Student: What is the target?

Tutor: Charged multivesicular body protein 1a from Plagiorchiida, possibly just one domain of it.

Student: Here is the target sequence: MVSVVRKQKYRIQRDINALQLQNKRVTADIKKRAKDGRLDEAKILARELVNSRKAVSRLYAAGAHLDCIISELNYQATTSKLTNSIQSATSVMKSMSALMKVSP

And the starting minibinder, 86 residues long: GFIAQMRDLKRKSRRLVKRANRLQRQIRSSKTSGASKAAKRKQLAKVQKKLRKIKKQFYAVLKAFLIAFGEAMDAFNNNSGGSSNN

In silico complex, binder last:
Amino acid sequence: MVSVVRKQKYRIQRDINALQLQNKRVTADIKKRAKDGRLDEAKILARELVNSRKAVSRLYAAGAHLDCIISELNYQATTSKLTNSIQSATSVMKSMSALMKVSP
Amino acid sequence: GFIAQMRDLKRKSRRLVKRANRLQRQIRSSKTSGASKAAKRKQLAKVQKKLRKIKKQFYAVLKAFLIAFGEAMDAFNNNSGGSSNN
């Protein structure tokens, strides 16, 4: 169970790194087009960059939610605390599902 | 889906935890006879077995959710990374 969650966190970090690298390249392209006087093209890319930064923010939130799940799994619920563990996991699952609805 | 399954498991676990707590209090009570305590310990064992089954189901649903989430994340990146503009 813990290794499955660690795999998902690794995937999230990989995706963050890829988007941030892409954002760096897009930022440089925006600067070049603006310097060349191609302002309409720069504005279109700037809108794309804002959307990409929002996606990065959502991925950081997903990573934080996975950290909560890892903490829950490491403590292993006793039967007396099982209801609380289910409630906590459900809240995190709702937040993660809401992030996915915003992704397209 | 996954949220509905978790809500069902939460409801079932709450009911069984309450029953387990009641049985534990009765077993500790000086008012409960030795024969009655033995019967209540047997009932408590059955309740704890049901709780362990719910625990297994909880982790199974959680694992399935995390796999589905990872697949959705891969699909999201493929759509974003599939752009020819990169």

Where does it sit?

Tutor: Its two helices lie against a largely helical, hydrophobic site that includes the target's Val5, Leu82, Ile86, Met93, Met96 and Met100. All structures and binding effects here are model predictions, and experiments might show otherwise. Mutations are in the binder, and each variant is compared with the parent sequence, the best design so far.

Student: What does I3K+F65L do to predicted affinity?

Tutor: It reduces it. In the first helix, binder Ile3 lies against target Thr90, Met93 and Lys94, whereas lysine keeps only Met93. In the second, shrinking binder Phe65 loses target Met96. Either loss could matter.

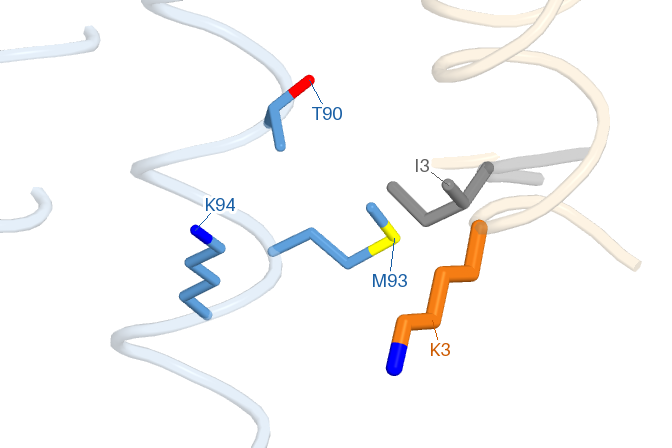
I3K beside target Thr90, Met93 and Lys94, with the old side chain gray, the new one orange and target residues blue. The close-ups each come from a single predicted structure, whose polar contacts are dashed; some don't hold up in repeat predictions, and the text doesn't count them.

Student: Is complex formation favoured or disfavoured by F2L+L66I?

Tutor: Neither, in the prediction. Binder position 2 only grazes target Met93 either way. Position 66 trades target Val5 and Ile69 for Gln8 and Ile12, so a similarly sized hydrophobe seems acceptable.

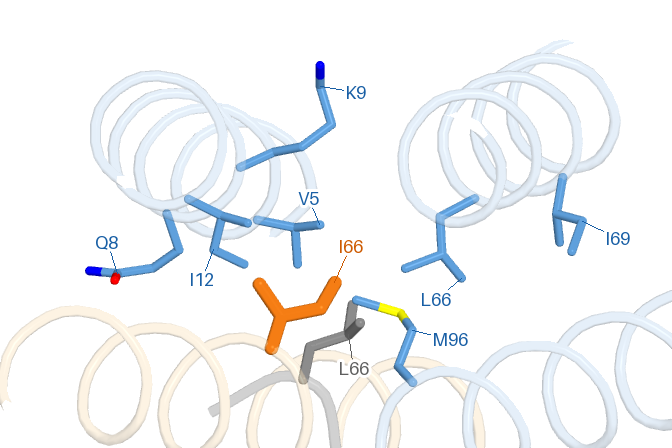
L66I with target Val5, Gln8, Ile12 and Ile69.

Student: Does R7H+F76L outperform the parent sequence?

Tutor: No, they are predicted to bind alike. Replacing binder Arg7 removes a positive charge near target Lys94, and the new Leu76 reaches target Met100, where phenylalanine has no stable contact. Both sound helpful, yet no benefit shows.

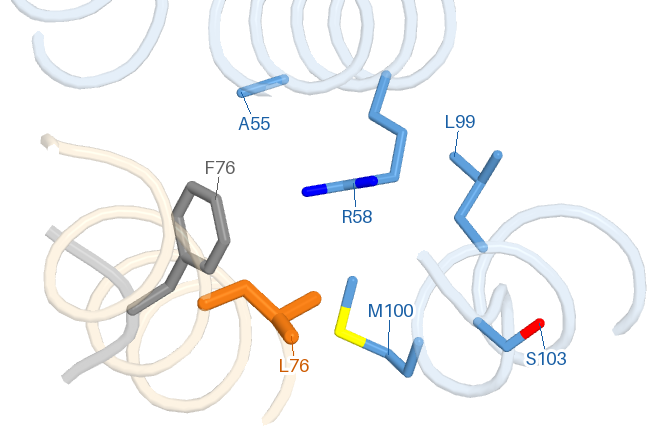
F76L near target Leu99 and Met100.

Student: What happens to binding if we go with L62W+F76Q?

Tutor: Predicted binding weakens. Binder Leu62 rests on target Ile69 and Met93; tryptophan keeps Ile69 and adds Ala89, Val92 and Met96, but loses Met93. Binder Gln76 only skims the target's tail. The large ring may fit poorly despite its wider reach.

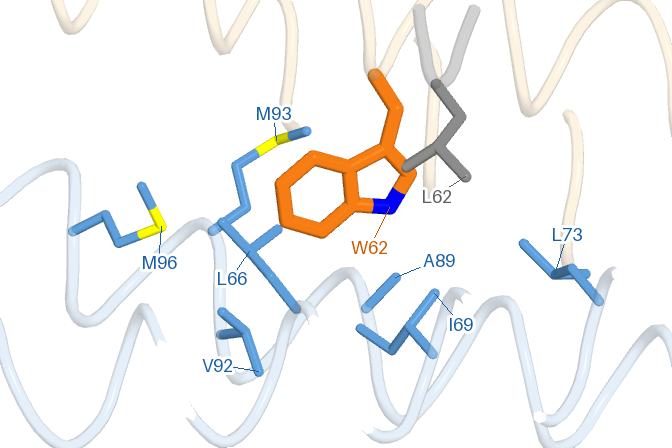
L62W among target Ile69, Ala89, Val92, Met93 and Met96.

Student: True or false: I3V+F65L would boost affinity.

Tutor: False; predicted affinity falls. Binder Val3 retains just a faint contact with target Met93, and Leu65 again misses target Met96. The shared F65L makes the missing aromatic ring a suspect, though position 3 changes in both variants.

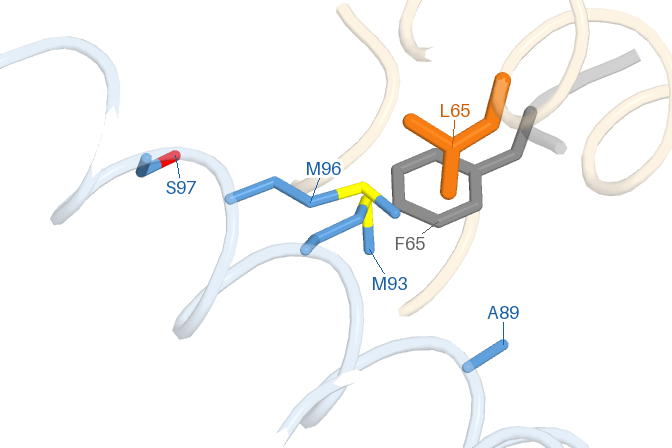
F65L with target Met93 and Met96.

Student: Does I3L+F58Y push affinity up or down?

Tutor: Neither, the model suggests. Binder Leu3 keeps target Met93 and Lys94 but not Thr90. Tyr58 retains the phenylalanine's contacts with target Ser85, Ile86 and Ala89, adds Leu82 and hydrogen-bonds to Ser85. Those bonds may merely repay the cost of taking a hydroxyl out of water.

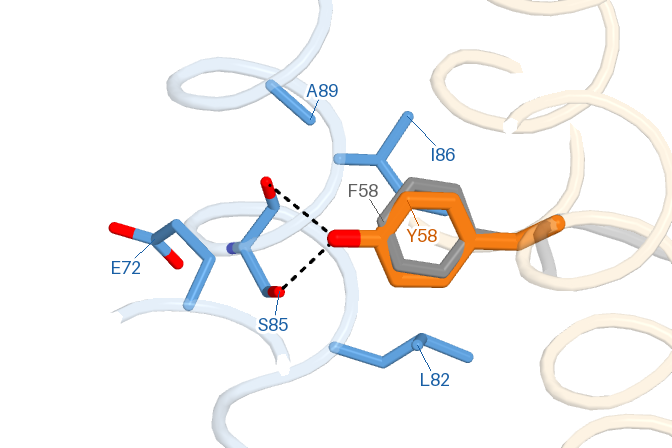
F58Y with target Leu82, Ser85, Ile86 and Ala89.

Student: What does F58L+K63M do to affinity?

Tutor: It raises predicted affinity, so this becomes the parent sequence. Binder Leu58 gives up target Ser85 and Ala89 to sit against Leu73 and Ile86, a good hydrophobic match. Position 63 moves from target Met1 to Val4 and Gln8, and binder Lys55 switches its hydrogen bond from the backbone of target Ala77 to that of Leu73. The credit cannot be divided.

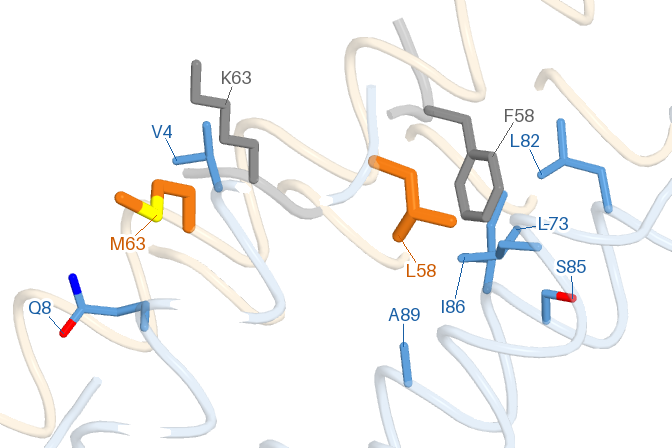
F58L and K63M with target Val4, Gln8, Leu73 and Ile86.

Student: Is the complex favoured or disfavoured by Y59V+D74S?

Tutor: Favoured, by prediction, and both mutations carry forward. Binder Tyr59 touches target Val2, Val5 and Leu73, while valine meets only Met1, and binder Leu62 now reaches target Val5. Replacing binder Asp74 sacrifices a salt bridge to target Arg11 but removes a like charge near Asp15. Relief of crowding or repulsion might explain the gain.

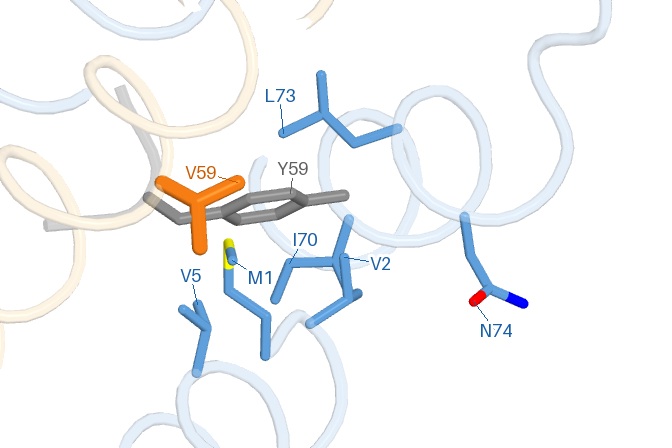
Y59V with target Met1, Val2, Val5 and Leu73.

Student: Does S13T+M73E outperform the parent sequence?

Tutor: No, its predicted binding is far worse, and the pose shifts. Binder Met73 lies against target Asp15 and Met100; glutamate leaves both for Tyr60, plausibly because a negative charge suits neither an acid nor a hydrophobe. At position 13, threonine replaces serine's hydrogen bond to target Thr83 with packing against Leu82, Thr83 and Ile86.

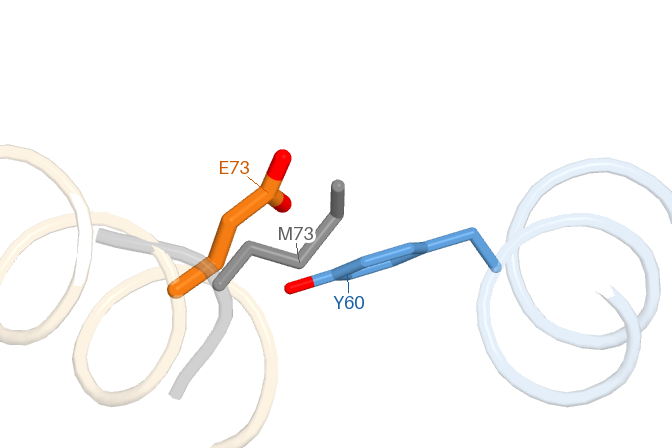
M73E and target Tyr60, with the old binder laid onto the new pose.

Student: What happens with L66F+S83H?

Tutor: Binding is predicted to weaken. Binder position 83, in a loop, makes no lasting contact either way. Phe66 keeps target Gln8 and Ile12 and adds the target's Leu66 and Ile70, but the backbone hydrogen bond to Gln8 goes. Binder Leu62 also loses target Val5, so the ring may disturb its neighbours.

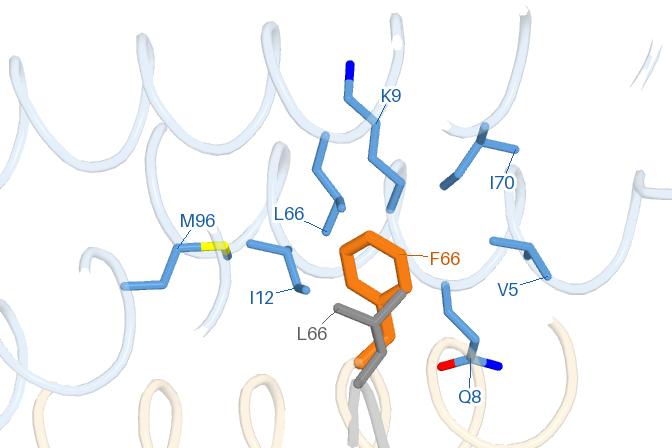
L66F among target Gln8, Ile12, Leu66 and Ile70.

Student: True or false: K10T+L62M would boost affinity.

Tutor: False; computed affinity drops. Binder Lys10 stretches across target Thr83, Ile86 and Gln87, hydrogen-bonding to the last; the shorter threonine just touches Gln87. Binder Met62 swaps leucine's packing against target Val5 and Leu66 for glancing contacts. Either could be responsible.

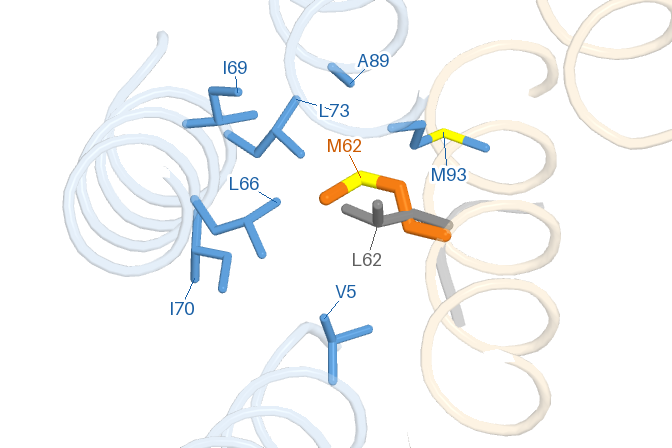
L62M with target Val5, Leu66, Ile69 and Leu73.

Student: Would you say A72S+M73L moves affinity up or down?

Tutor: Neither direction, as modelled. Binder position 72 only brushes target Met100 before and after. Binder Leu73 stays beside target Asp15 and exchanges Met100 for Leu19, so another uncharged hydrophobe apparently serves.

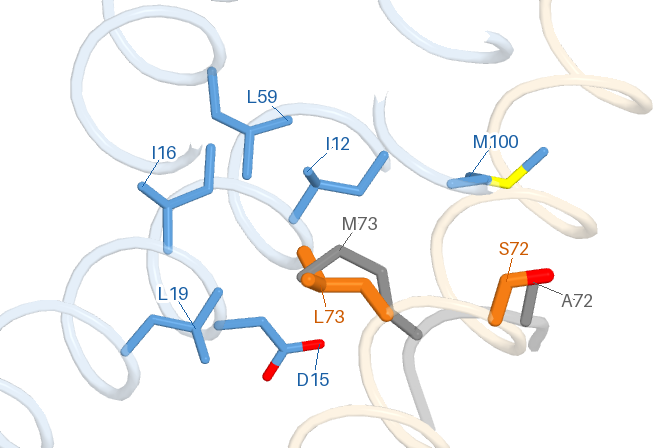
M73L and A72S with target Asp15, Leu19 and Met100.

Student: What does F69W+F76K do to affinity?

Tutor: It lowers it in the model. Binder Trp69 keeps the phenylalanine's partners, target Ile12, Leu59, Met96 and Met100, and adds a hydrogen bond to the Met96 backbone. But Lys76 loosens the contact that binder Phe76 now makes with target Met100, and binder Leu62 loses target Val5. Extra bulk or lost hydrophobic cover could outweigh the new bond.

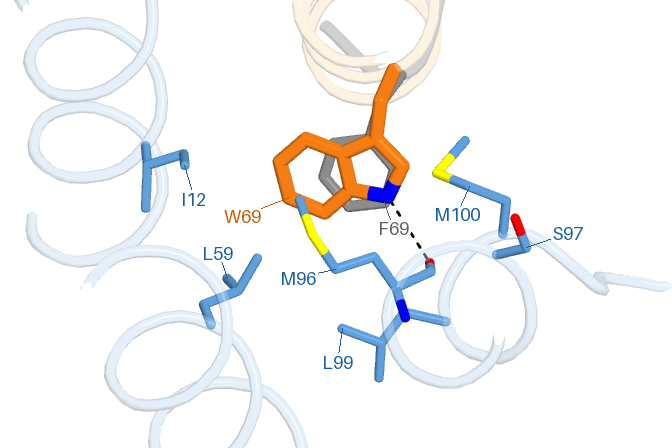
F69W among target Ile12, Leu59, Met96 and Met100.

Student: Is complex formation favoured or disfavoured by Q48N+M73E?

Tutor: Strongly disfavoured in the prediction, again with a shifted pose. Binder position 48 goes from no stable contact to grazing target Thr79, while Glu73 once more abandons target Asp15 and Met100 for Tyr60. The same large loss with a different companion mutation points to the glutamate.

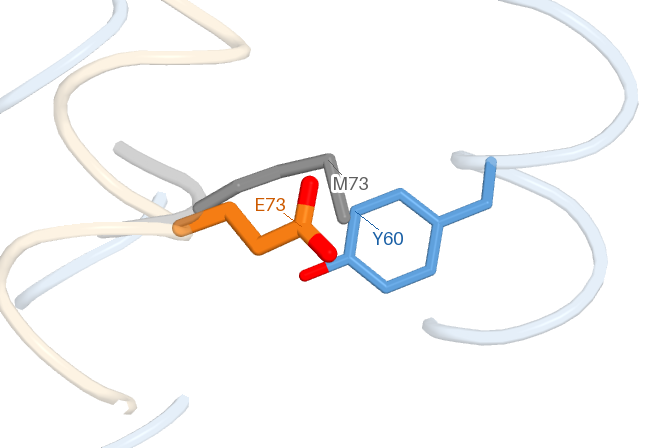
M73E beside target Tyr60, with the old binder superimposed on the new pose.

Student: Does R7K+V61A outperform the parent sequence?

Tutor: No, predicted binding is about equal. Unlike arginine, binder Lys7 stays clear of target Lys94, and position 61 hardly meets target Met93 with either side chain. Both positions seem peripheral.

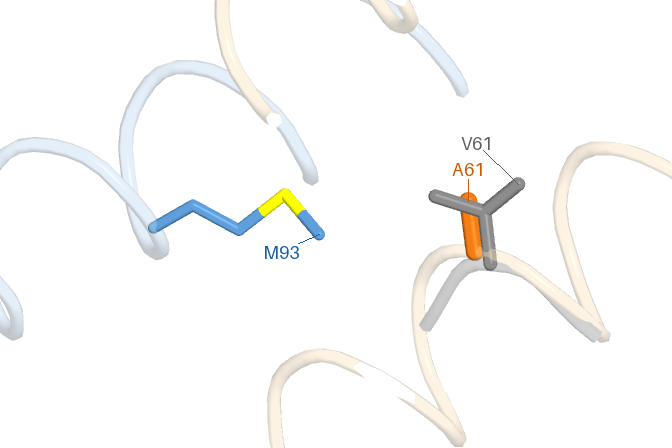
V61A near target Met93.

Student: What happens if we go with I54V+S84N?

Tutor: Predicted binding gets weaker. Binder position 54 still touches target Leu82, and loop position 84 has no lasting contact either way. Elsewhere, binder Leu62 loses target Val5 and binder Met73 loses target Met100. The local contacts do not explain this well.

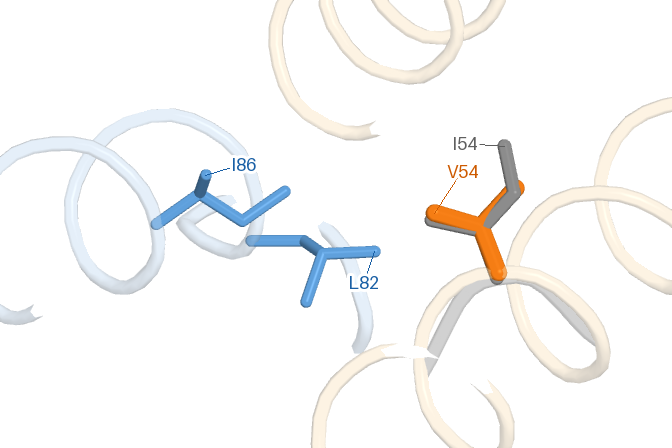
I54V with target Leu82 and Ile86, the old binder laid onto the new pose.

Student: True or false: M63K+N77Q would boost affinity.

Tutor: True, predicted affinity rises, making this the parent sequence. Binder Asn77 only grazes target Leu19; the longer glutamine rests against it and hydrogen-bonds to the backbone of target Asp15. Restoring binder Lys63 keeps target Val4 but gives up Val5 and Gln8, while binder Leu62 and Leu66 gain target Met93 and Met96 respectively. Glutamine's reach is a plausible cause, though it is not isolated.

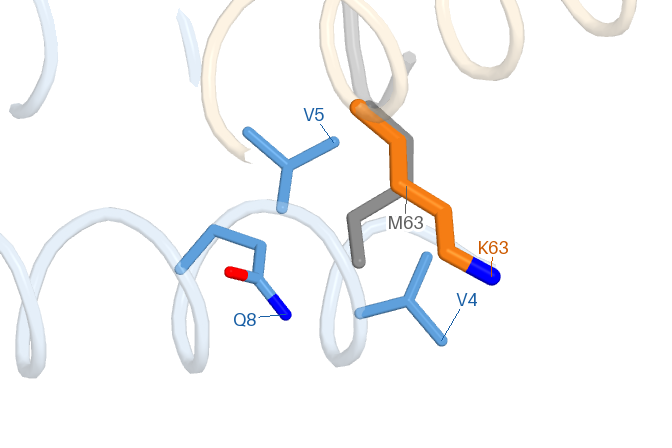
M63K with target Val4, Val5 and Gln8.

Student: Does V61T+K63R push affinity up or down?

Tutor: It is predicted to stay level, so neither mutation is kept. Binder Arg63 touches target Val4 as lysine does, and Thr61 loses only a faint contact with target Met93. Binder Gln77 slips off target Leu19 without evident cost.

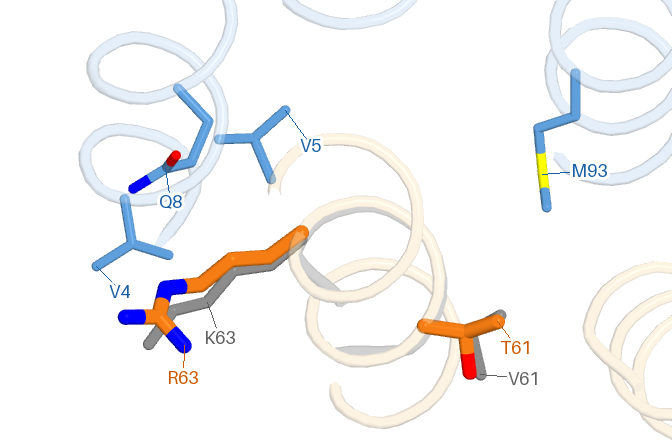
K63R and V61T with target Val4 and Met93.

Student: Which design is best overall?

Tutor: The one carrying F58L+Y59V+D74S+N77Q, with position 63 back at lysine. It is predicted to bind far better than the start, with a confidently modelled interface.

Its sequence is: GFIAQMRDLKRKSRRLVKRANRLQRQIRSSKTSGASKAAKRKQLAKVQKKLRKIKKQLVAVLKAFLIAFGEAMSAFQNNSGGSSNN

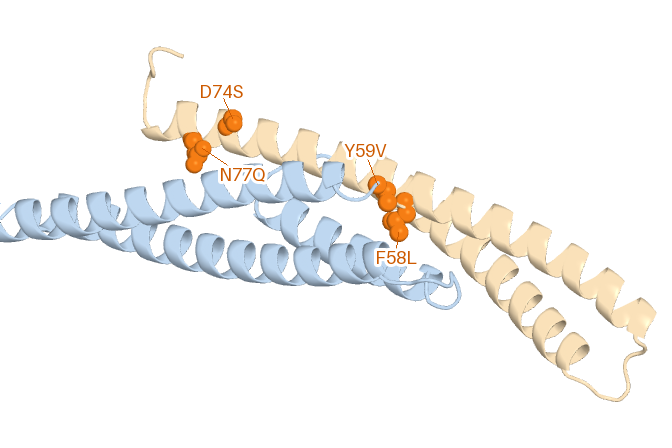
The final complex, with the target pale blue, the binder pale orange and side chains that differ from the start as orange spheres.

Student: So what does this target want from a binder?

Tutor: The predictions favour a well-fitted hydrophobic face on the second helix, though paired mutations leave individual roles uncertain. That means binder Leu58 against target Leu73 and Ile86, a compact Val59 by target Met1, Leu62 against target Val5 and Met93, and leucine or isoleucine at 66 by target Ile12. Binder Phe65 and Phe69 cover the target's methionines, methionine or leucine suits position 73, and Ile54 meets target Leu82.

On the first helix, the favoured design has hydrophobic Ile3 and Met6 around target Met93, and a long Lys10 reaching target Gln87. At the other end of the site, it has a neutral Ser74 and a Gln77 long enough to reach the backbone of target Asp15. Binder positions 7, 61 and 63 appear tolerant.

Above all, the predictions argue against glutamate at binder position 73. They also discourage larger rings at 62, 66 and 69, and shorter side chains at 10, 54 and 65. Extra contacts or hydrogen bonds alone do not reliably improve predicted binding.